A binder for this site on a bacterial nucleotidyltransferase domain-containing protein has to satisfy two kinds of chemistry at once. A helix and its neighboring strand present aromatic and aliphatic side chains that favor burial, while the acidic and basic residues around them need either water or a polar partner. Here an antibody Fv takes on that surface. Every statement about binding below rests on computed structures and outcomes, not on experiments.

Target: MERLLVQKGGFPSEIRGDIEKIESILIRYGAAKVILYGSLARGDYRADSDIDVCYEGIPDENYFRTVAECLMETQRRVSILDFKSIKGYFKQRILREGKLLYELK

Starting Fv: VH: QVQLQESGPGLVKPSETLSLTCTVSGFSMSDASVHWVRQAPGKGLEWLGVILDKSLIVYNTPFTSRLTISVDTSKNQFSLKLSSVTAADTAVYYCARYYGKTFDHWGQGTLVTVSS VL: EIVLTQSPDFQSVTPKEKVTITCRASQSVYFDLHWYQQKPDQSPKLLIKHADDLQSGIPSRFSGSGSGTDFTLTINSLEAEDAATYYCQQDFNARITFGQGTKLEIK

Predicted complex (target, then binder):
Amino acid sequence: MERLLVQKGGFPSEIRGDIEKIESILIRYGAAKVILYGSLARGDYRADSDIDVCYEGIPDENYFRTVAECLMETQRRVSILDFKSIKGYFKQRILREGKLLYELK
Amino acid sequence: QVQLQESGPGLVKPSETLSLTCTVSGFSMSDASVHWVRQAPGKGLEWLGVILDKSLIVYNTPFTSRLTISVDTSKNQFSLKLSSVTAADTAVYYCARYYGKTFDHWGQGTLVTVSS
Amino acid sequence: EIVLTQSPDFQSVTPKEKVTITCRASQSVYFDLHWYQQKPDQSPKLLIKHADDLQSGIPSRFSGSGSGTDFTLTINSLEAEDAATYYCQQDFNARITFGQGTKLEIK
């Protein structure tokens, strides 16, 4: 039973439900951190906006399974990014604009 | 010593089923996945799909109705079946290891010709 | 589906020249873009992973750059053995696609 650290109540229930499904799947495959980015994290989203998340801690051998499951279990388009593969300005932008959904303590 | 080797008939008649085996060694199948990729003569590389476990198989969209990928872990073997073949399915078929989010080792490939 | 478009399709090149091959993705793949070399009658060989990470055993004349949608493979001071077909490949979001290939031949 995971609790989002960001104000999840600020999203419409459909978007919130899909975020929670993705977070659950990522945690089950070993995520130590889950970060929301993109328009949902900035707050300039629309009802049909994609869900953009990145994670830390999922082993490379689980990557395909993790993403495949996220895509099967959600209704909207999602993008699942391994944070360790990010460099430069993209990394800085996610660190600046991202919203922490989950962190293993 | 990572090794992958494709095997199977080199000639298949139109409308029949193409069947190939990839035998692997030198790595644990729990640490990597094995994908199928093909290349028609003089053409580019085309990803076909991957089996991640018995309940999770991902096929490239054009092949979802004709392609079956399976694994026998006791024999370290992956199998590919492509039904209802035509001349457009003539290609070199590769199996390749997906490790570290790249295809770092490839089999030598096996040419399959679809001809009457 | 993410389409990778390489440019040029074919190039005839002179030894010792600098060669640049581009790969354009139809949407951002961040850094999940990889380069392969395929010599005639051989299997593909991984050259560069994650846009710019040169693989062990690959000559330092090869380099990669780019992010998002625009990527470049560079061969500084081409050698005759570099005549081959080069492919970009992306795996962002567990979707595998390849570019159509760029064939390099020696003049």

Numbering runs sequentially along each chain. Antibody residues are marked VH or VL, and all others belong to the target.

In the starting model, target Phe64 sits in a pocket lined by VH His35, Trp47, Val50, Leu52 and Tyr98 and by VL Ala94 and Ile96. VL Tyr30 and Phe92 cover a second patch around target Leu81. Salt bridges join VH Asp53 to Arg65 and VL Asp52 to Lys87. Each mutant is built on and compared with the reference, meaning the best design so far.

## Two leucines in CDR-H2

In terms of predicted binding, VH L52F + VH L56F improves on the starting design. VH Phe52 still lies against Phe64 and Arg65, though a backbone hydrogen bond to Arg65 goes. VH Phe56 keeps Arg65, Ala68 and Met72 and also reaches Glu69, so the broader rings probably cover the helix better. Elsewhere, VH Lys101 gains a salt bridge to Asp82 while nearing the like-charged Lys84, and VL His50 loses a backbone hydrogen bond to Lys87. This mutant becomes the reference.

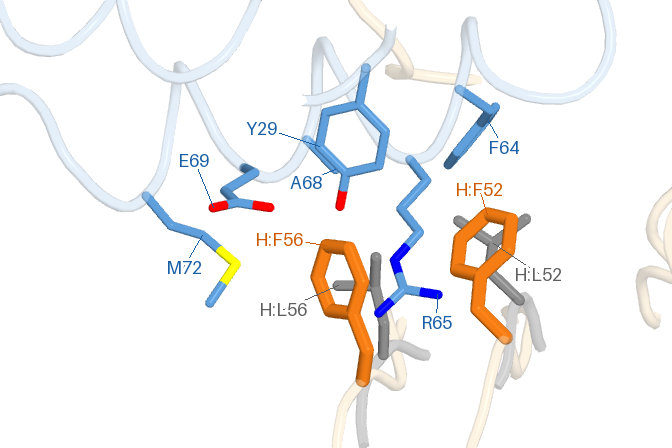
VH L52F + VH L56F beside Phe64, Arg65, Glu69 and Met72, with old side chains gray, new ones orange and target residues blue. Dashes in these pictures mark polar contacts in a single prediction; the text goes by what most predictions agree on, which may be fewer bonds.

## Isoleucine and tryptophan in CDR-L1

If VL Y30I + VL F31W is tested, it is expected to come out far behind the reference. Isoleucine still touches Leu81 and Phe90 but cannot make tyrosine's hydrogen bond to Tyr37. Tryptophan keeps Ile86 and Lys87 but trades Phe90 for Ser85, which suggests a poorer fit to the hydrophobic patch.

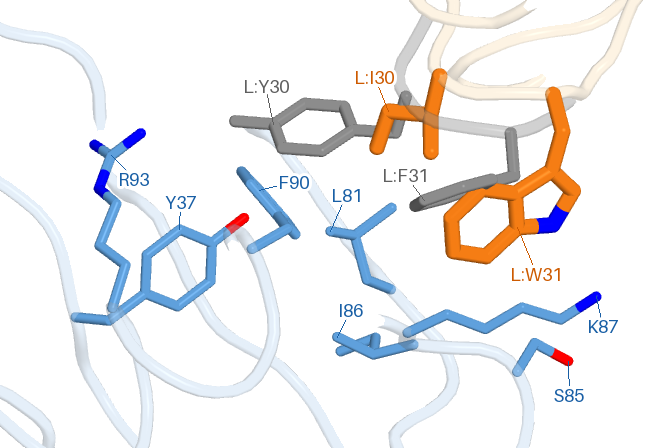
VL Y30I + VL F31W with Tyr37, Leu81, Lys87 and Phe90.

## Neutralizing two VH charges

Under VH D31T + VH K101M, the modelled interface becomes weaker. Threonine removes a negative charge near Glu61 but makes little contact there. Methionine rests on Asp60 and Tyr63 as lysine does, without the bridge to Asp82. Losing a positive charge in this acidic neighborhood may outweigh any relief near Glu61.

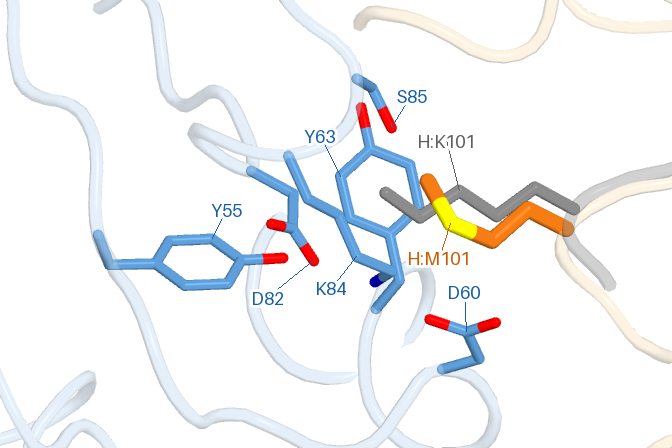
VH K101M among Asp60, Tyr63, Asp82 and Lys84.

## Threonine and tyrosine in CDR-L1

Mutant VL Y30T + VL F31Y is predicted to be strongly affinity-lowering. The short threonine keeps Phe90 but lets go of Tyr37 and Leu81. The new tyrosine touches Lys87 but no longer Ile86 or Phe90, so both positions give up nonpolar contact.

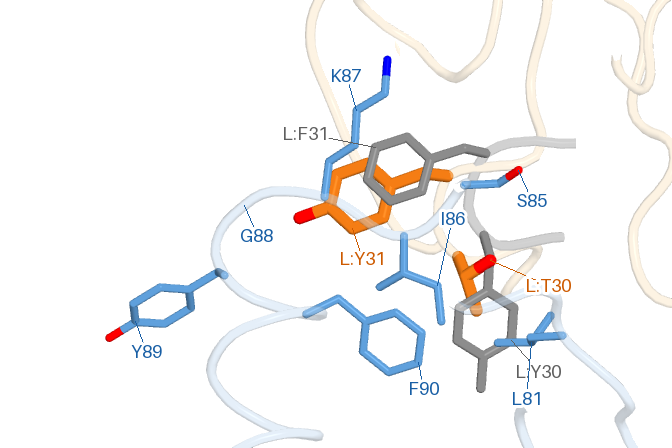
VL Y30T + VL F31Y near Leu81, Ile86, Lys87 and Phe90.

## An aspartate in each chain

Judged against the reference, VH D31N + VL D91M has a looser predicted hold. Asparagine meets Glu61 without repulsion, and methionine lies against Tyr63 and Phe64, where aspartate only grazes Tyr63. Both look favorable. VL Asn93 does lose a backbone hydrogen bond to Tyr63, but the contacts do not clearly explain the result.

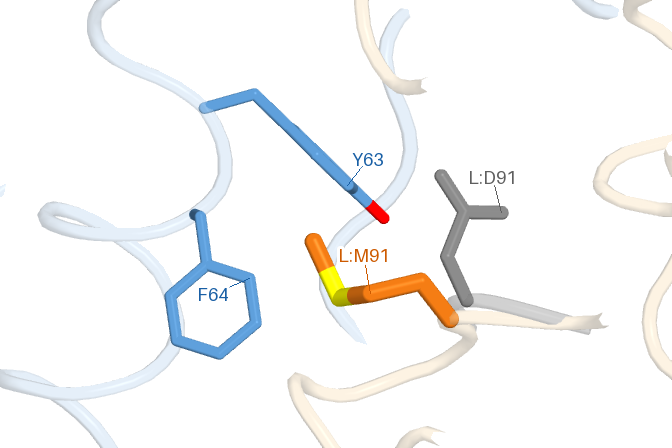
VL D91M next to Tyr63 and Phe64.

## Aromatics in CDR-H3 and CDR-L1

For VH K101F + VL F31W, the affinity prediction is a steep decline. The complex has no reliable pose, so new contacts cannot be read. Plausibly, phenylalanine suits the surroundings of Asp60 and Asp82 poorly, while tryptophan fails to reproduce the fit of VL Phe31 against Ile86, Lys87 and Phe90.

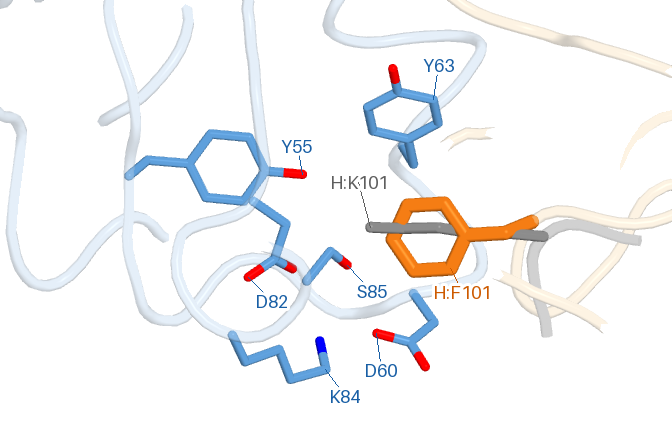
VH K101F with Asp60, Tyr63 and Asp82.

## The VL rings around Leu81

In terms of computed binding, VL Y30L + VL F92M is a large step backward. Leucine retains Leu81 and Phe90 and adds Ser85, but drops the bond to Tyr37. Methionine holds Leu81 and loses Ser79. Flat rings may cover this strand better than aliphatic chains, though the bridge from VH Lys101 to Asp82 disappears too.

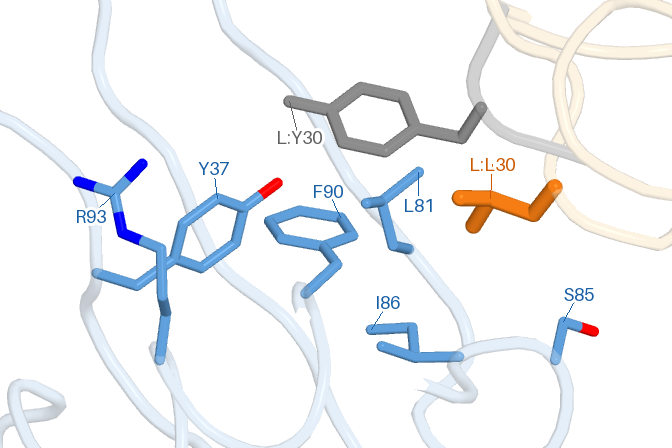
VL Y30L beside Tyr37, Leu81, Ser85 and Phe90.

## A pocket wall and a salt bridge

If tested, VH Y98M + VL D52Y is expected to trail the reference by a wide margin. Methionine preserves the contact with Phe64, but VL Tyr52 only brushes Lys87, where aspartate forms a salt bridge. VH Val50 also leaves Phe64, and VH Lys101 parts from Asp82. Both charge pairing and pocket fit seem to suffer.

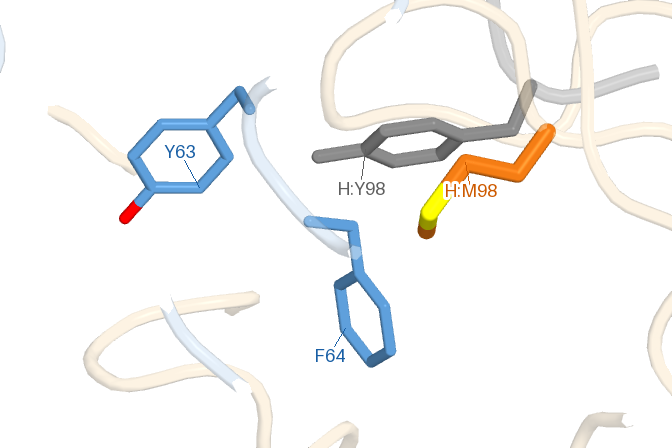
VH Y98M alongside Tyr63 and Phe64.

## Asparagine and tryptophan in VH

Under VH S30N + VH K101W, the interface is predicted to become much weaker, and no dependable pose emerges. VH Ser30 hardly reaches Glu61 in the reference, so suspicion falls on replacing the flexible, charged lysine with a bulky ring near Asp60 and Asp82.

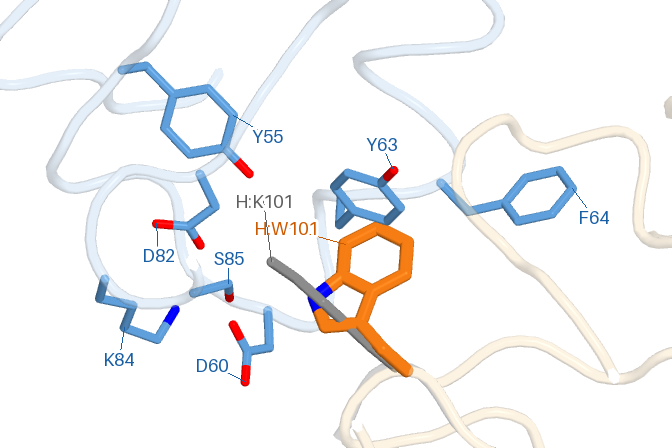
VH K101W laid onto the reference pose, near Asp60, Tyr63 and Asp82.

## Both CDR3 loops

Mutant VH K101N + VL A94F is computed to lower affinity sharply, with no trustworthy pose. In the reference, the small VL Ala94 nestles against Phe64, Val67 and Ala68, where a phenyl ring may not fit. Asparagine also removes the charge facing Asp82, so either substitution could be responsible.

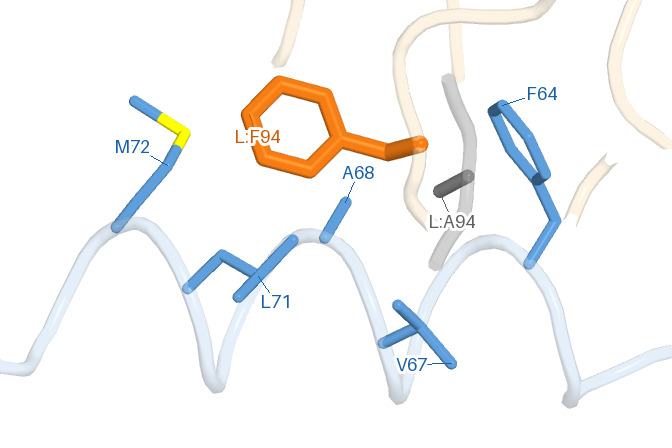
VL A94F with Phe64, Val67, Ala68 and Leu71.

## Polar side chains for two phenylalanines

Compared with the reference, VH F56H + VL F31K has a far looser predicted grip, and its placement is uncertain. The original rings cover Ala68 and Met72 on the VH side and Ile86 and Phe90 on the VL side. Polar replacements presumably gain less from burial on those surfaces.

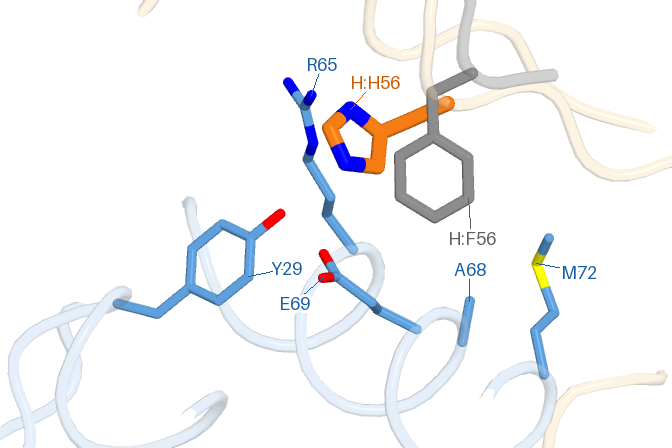
VH F56H laid onto the reference pose, beside Arg65, Ala68, Glu69 and Met72.

## Glutamine in CDR-H2, isoleucine in CDR-L3

The affinity forecast for VH F52Q + VL R95I is a decline. Glutamine exchanges packing against Phe64 and Arg65 for a hydrogen bond to the Glu61 backbone, apparently a poor trade. VH Phe56 shifts from Glu69 and Met72 toward Phe64, which VH Trp47 no longer touches. VL Arg95 only skims Leu71, and isoleucine finds no steady partner.

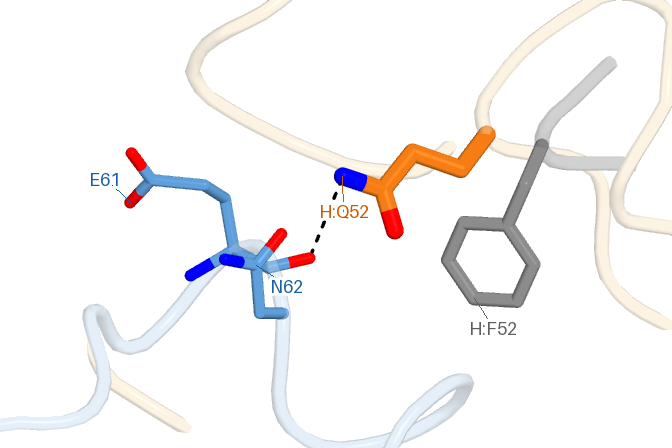
VH F52Q near Glu61 and Asn62, with the reference antibody laid onto the mutant's pose.

## Small additions facing the helix

For modelled binding, VH F56Y + VL A94V is a big step backward. Tyrosine hydrogen bonds to Glu69 and keeps Met72, but leaves Arg65 and Ala68. Valine adds Leu71 to alanine's contacts, while neighboring VL Asn93 loses Val67 and its hydrogen bonds to Tyr63 and Ile80. The extra bulk may displace the loop.

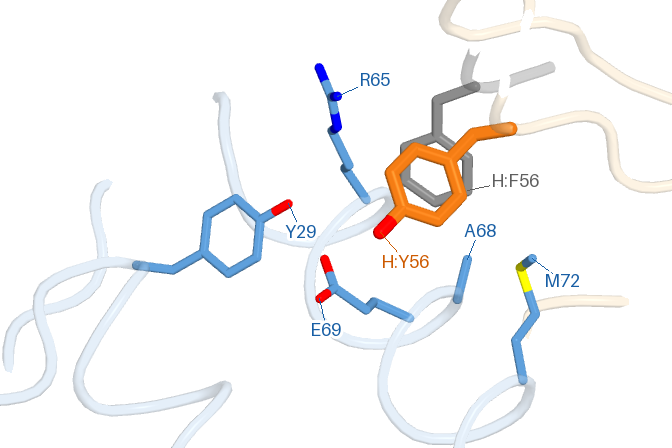
VH F56Y with Arg65, Ala68, Glu69 and Met72.

## Serine and leucine in VH

Put to the test, VH D31S + VH F56L is expected to fall behind the reference. Serine removes the repulsion with Glu61 but scarcely touches it. Leucine keeps Ala68, Glu69 and Met72 and loses Arg65, consistent with phenylalanine covering more of the helix. VH Lys101 also loses Asp82, and VL Phe31 loses Phe90.

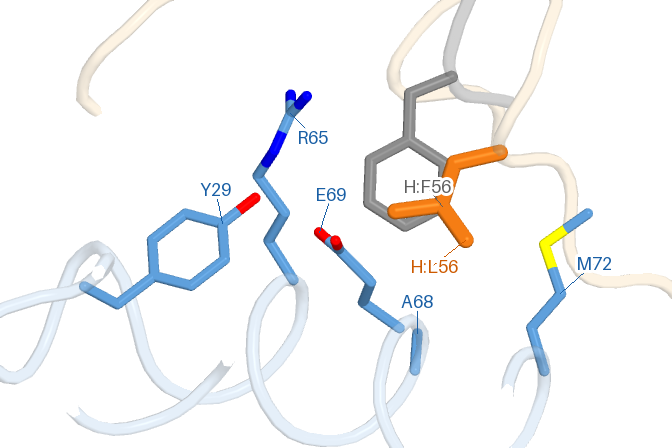
VH F56L beside Arg65, Ala68, Glu69 and Met72.

## Leucine in CDR-H3, aspartate in CDR-L3

With VH G100L + VL I96D, the computed interface becomes far weaker and lacks a credible pose. VL Ile96 lines the Phe64 pocket, where burying a carboxylate is likely to be costly. VH Gly100 sits just within reach of Asp60, and leucine could crowd or reshape that loop.

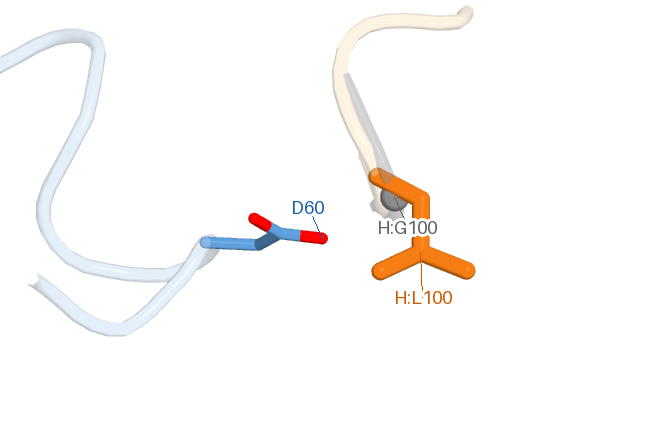
VH G100L laid onto the reference pose, next to Asp60.

## Branched side chains in the CDR1 loops

Mutant VH S30I + VL F31V is predicted to reduce affinity greatly. Isoleucine makes no lasting contact, where serine makes little. Valine touches Ser85 and Lys87 but seems too short to replace the ring against Ile86 and Phe90. The bridge from VH Lys101 to Asp82 is absent as well.

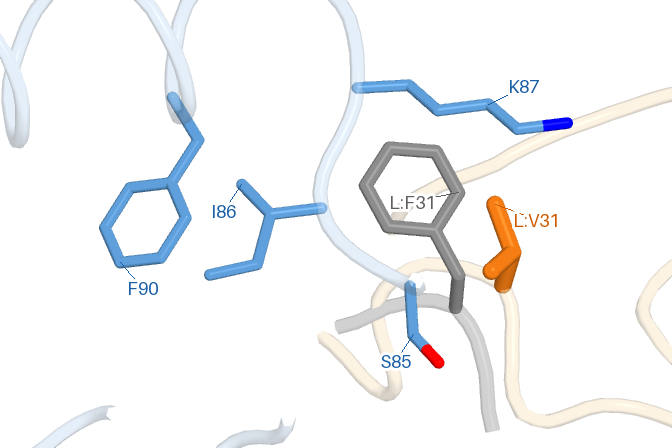
VL F31V among Ser85, Ile86, Lys87 and Phe90.

## An arginine in each chain

Judged against the reference, VH K101R + VL Q27R has a firmer predicted hold. VH Arg101 keeps the positive charge and the packing against Asp60 and Tyr63, with neither the Asp82 bridge nor the close approach to Lys84. VL Arg27 replaces a glutamine with no steady contact and lands near the like-charged Arg77. These contacts do not explain the gain, but they suggest that the Asp82 bridge is dispensable. Both substitutions enter the reference.

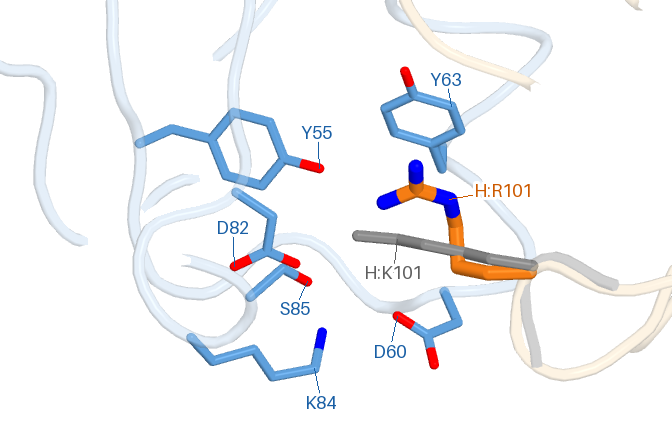
VH K101R among Asp60, Tyr63, Asp82 and Lys84.

## Valine and methionine in VL

For VL A51V + VL I96M, predicted affinity improves on the reference. Methionine touches Phe64 as isoleucine does, and its flexible chain may fit the ring better. VL position 51 has no steady target contact before or after, though adjacent VL His50 gains Ser85, so an indirect effect is possible. VL Tyr30 loses its hydrogen bond to Tyr37, which therefore seems inessential. Both substitutions are kept.

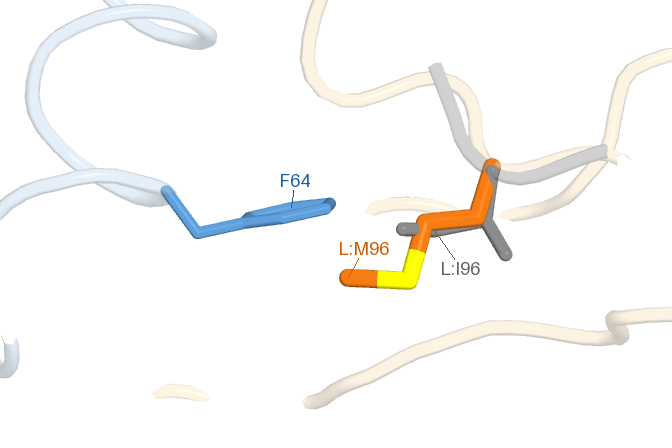
VL I96M beside Phe64.

## What the target asks of a binder

The best design overall carries VH L52F + VH L56F + VH K101R + VL Q27R + VL A51V + VL I96M. It is predicted to bind far better than the start, with a confidently modelled interface.

Final Fv: VH: QVQLQESGPGLVKPSETLSLTCTVSGFSMSDASVHWVRQAPGKGLEWLGVIFDKSFIVYNTPFTSRLTISVDTSKNQFSLKLSSVTAADTAVYYCARYYGRTFDHWGQGTLVTVSS VL: EIVLTQSPDFQSVTPKEKVTITCRASRSVYFDLHWYQQKPDQSPKLLIKHVDDLQSGIPSRFSGSGSGTDFTLTINSLEAEDAATYYCQQDFNARMTFGQGTKLEIK

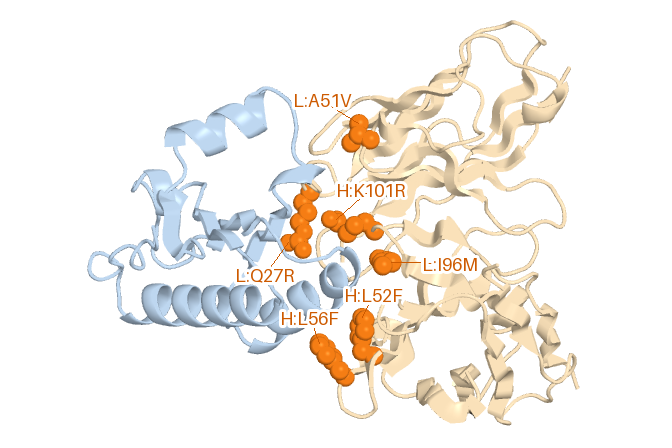
The final complex, with the target pale blue, the antibody pale orange and side chains that differ from the start as orange spheres.

Because every mutant changes two positions, preferences at single positions remain inferences. The predictions favor a largely nonpolar pocket around target Phe64, including VH Phe52, VH Tyr98, VL Met96 and a small VL Ala94, with VH Phe56 extending the cover toward Met72. On the patch formed by Leu81, Ile86 and Phe90, they favor the original rings of VL Tyr30, Phe31 and Phe92. Every mutant that replaces VL Phe31 fares much worse, even with another aromatic.

Around these patches, the models favor keeping VH Asp53 opposite Arg65, VL Asp52 opposite Lys87, and a long, positive side chain at VH 101 near Asp60. They argue against polar residues in place of the packing phenylalanines, a charge at VL 96 and extra bulk at VL 94. No mutant that neutralizes VH Asp31 comes out ahead, so removing an apparent repulsion is not enough. What this target seems to want is closely fitted hydrophobic cover on both patches, bordered by complementary charges.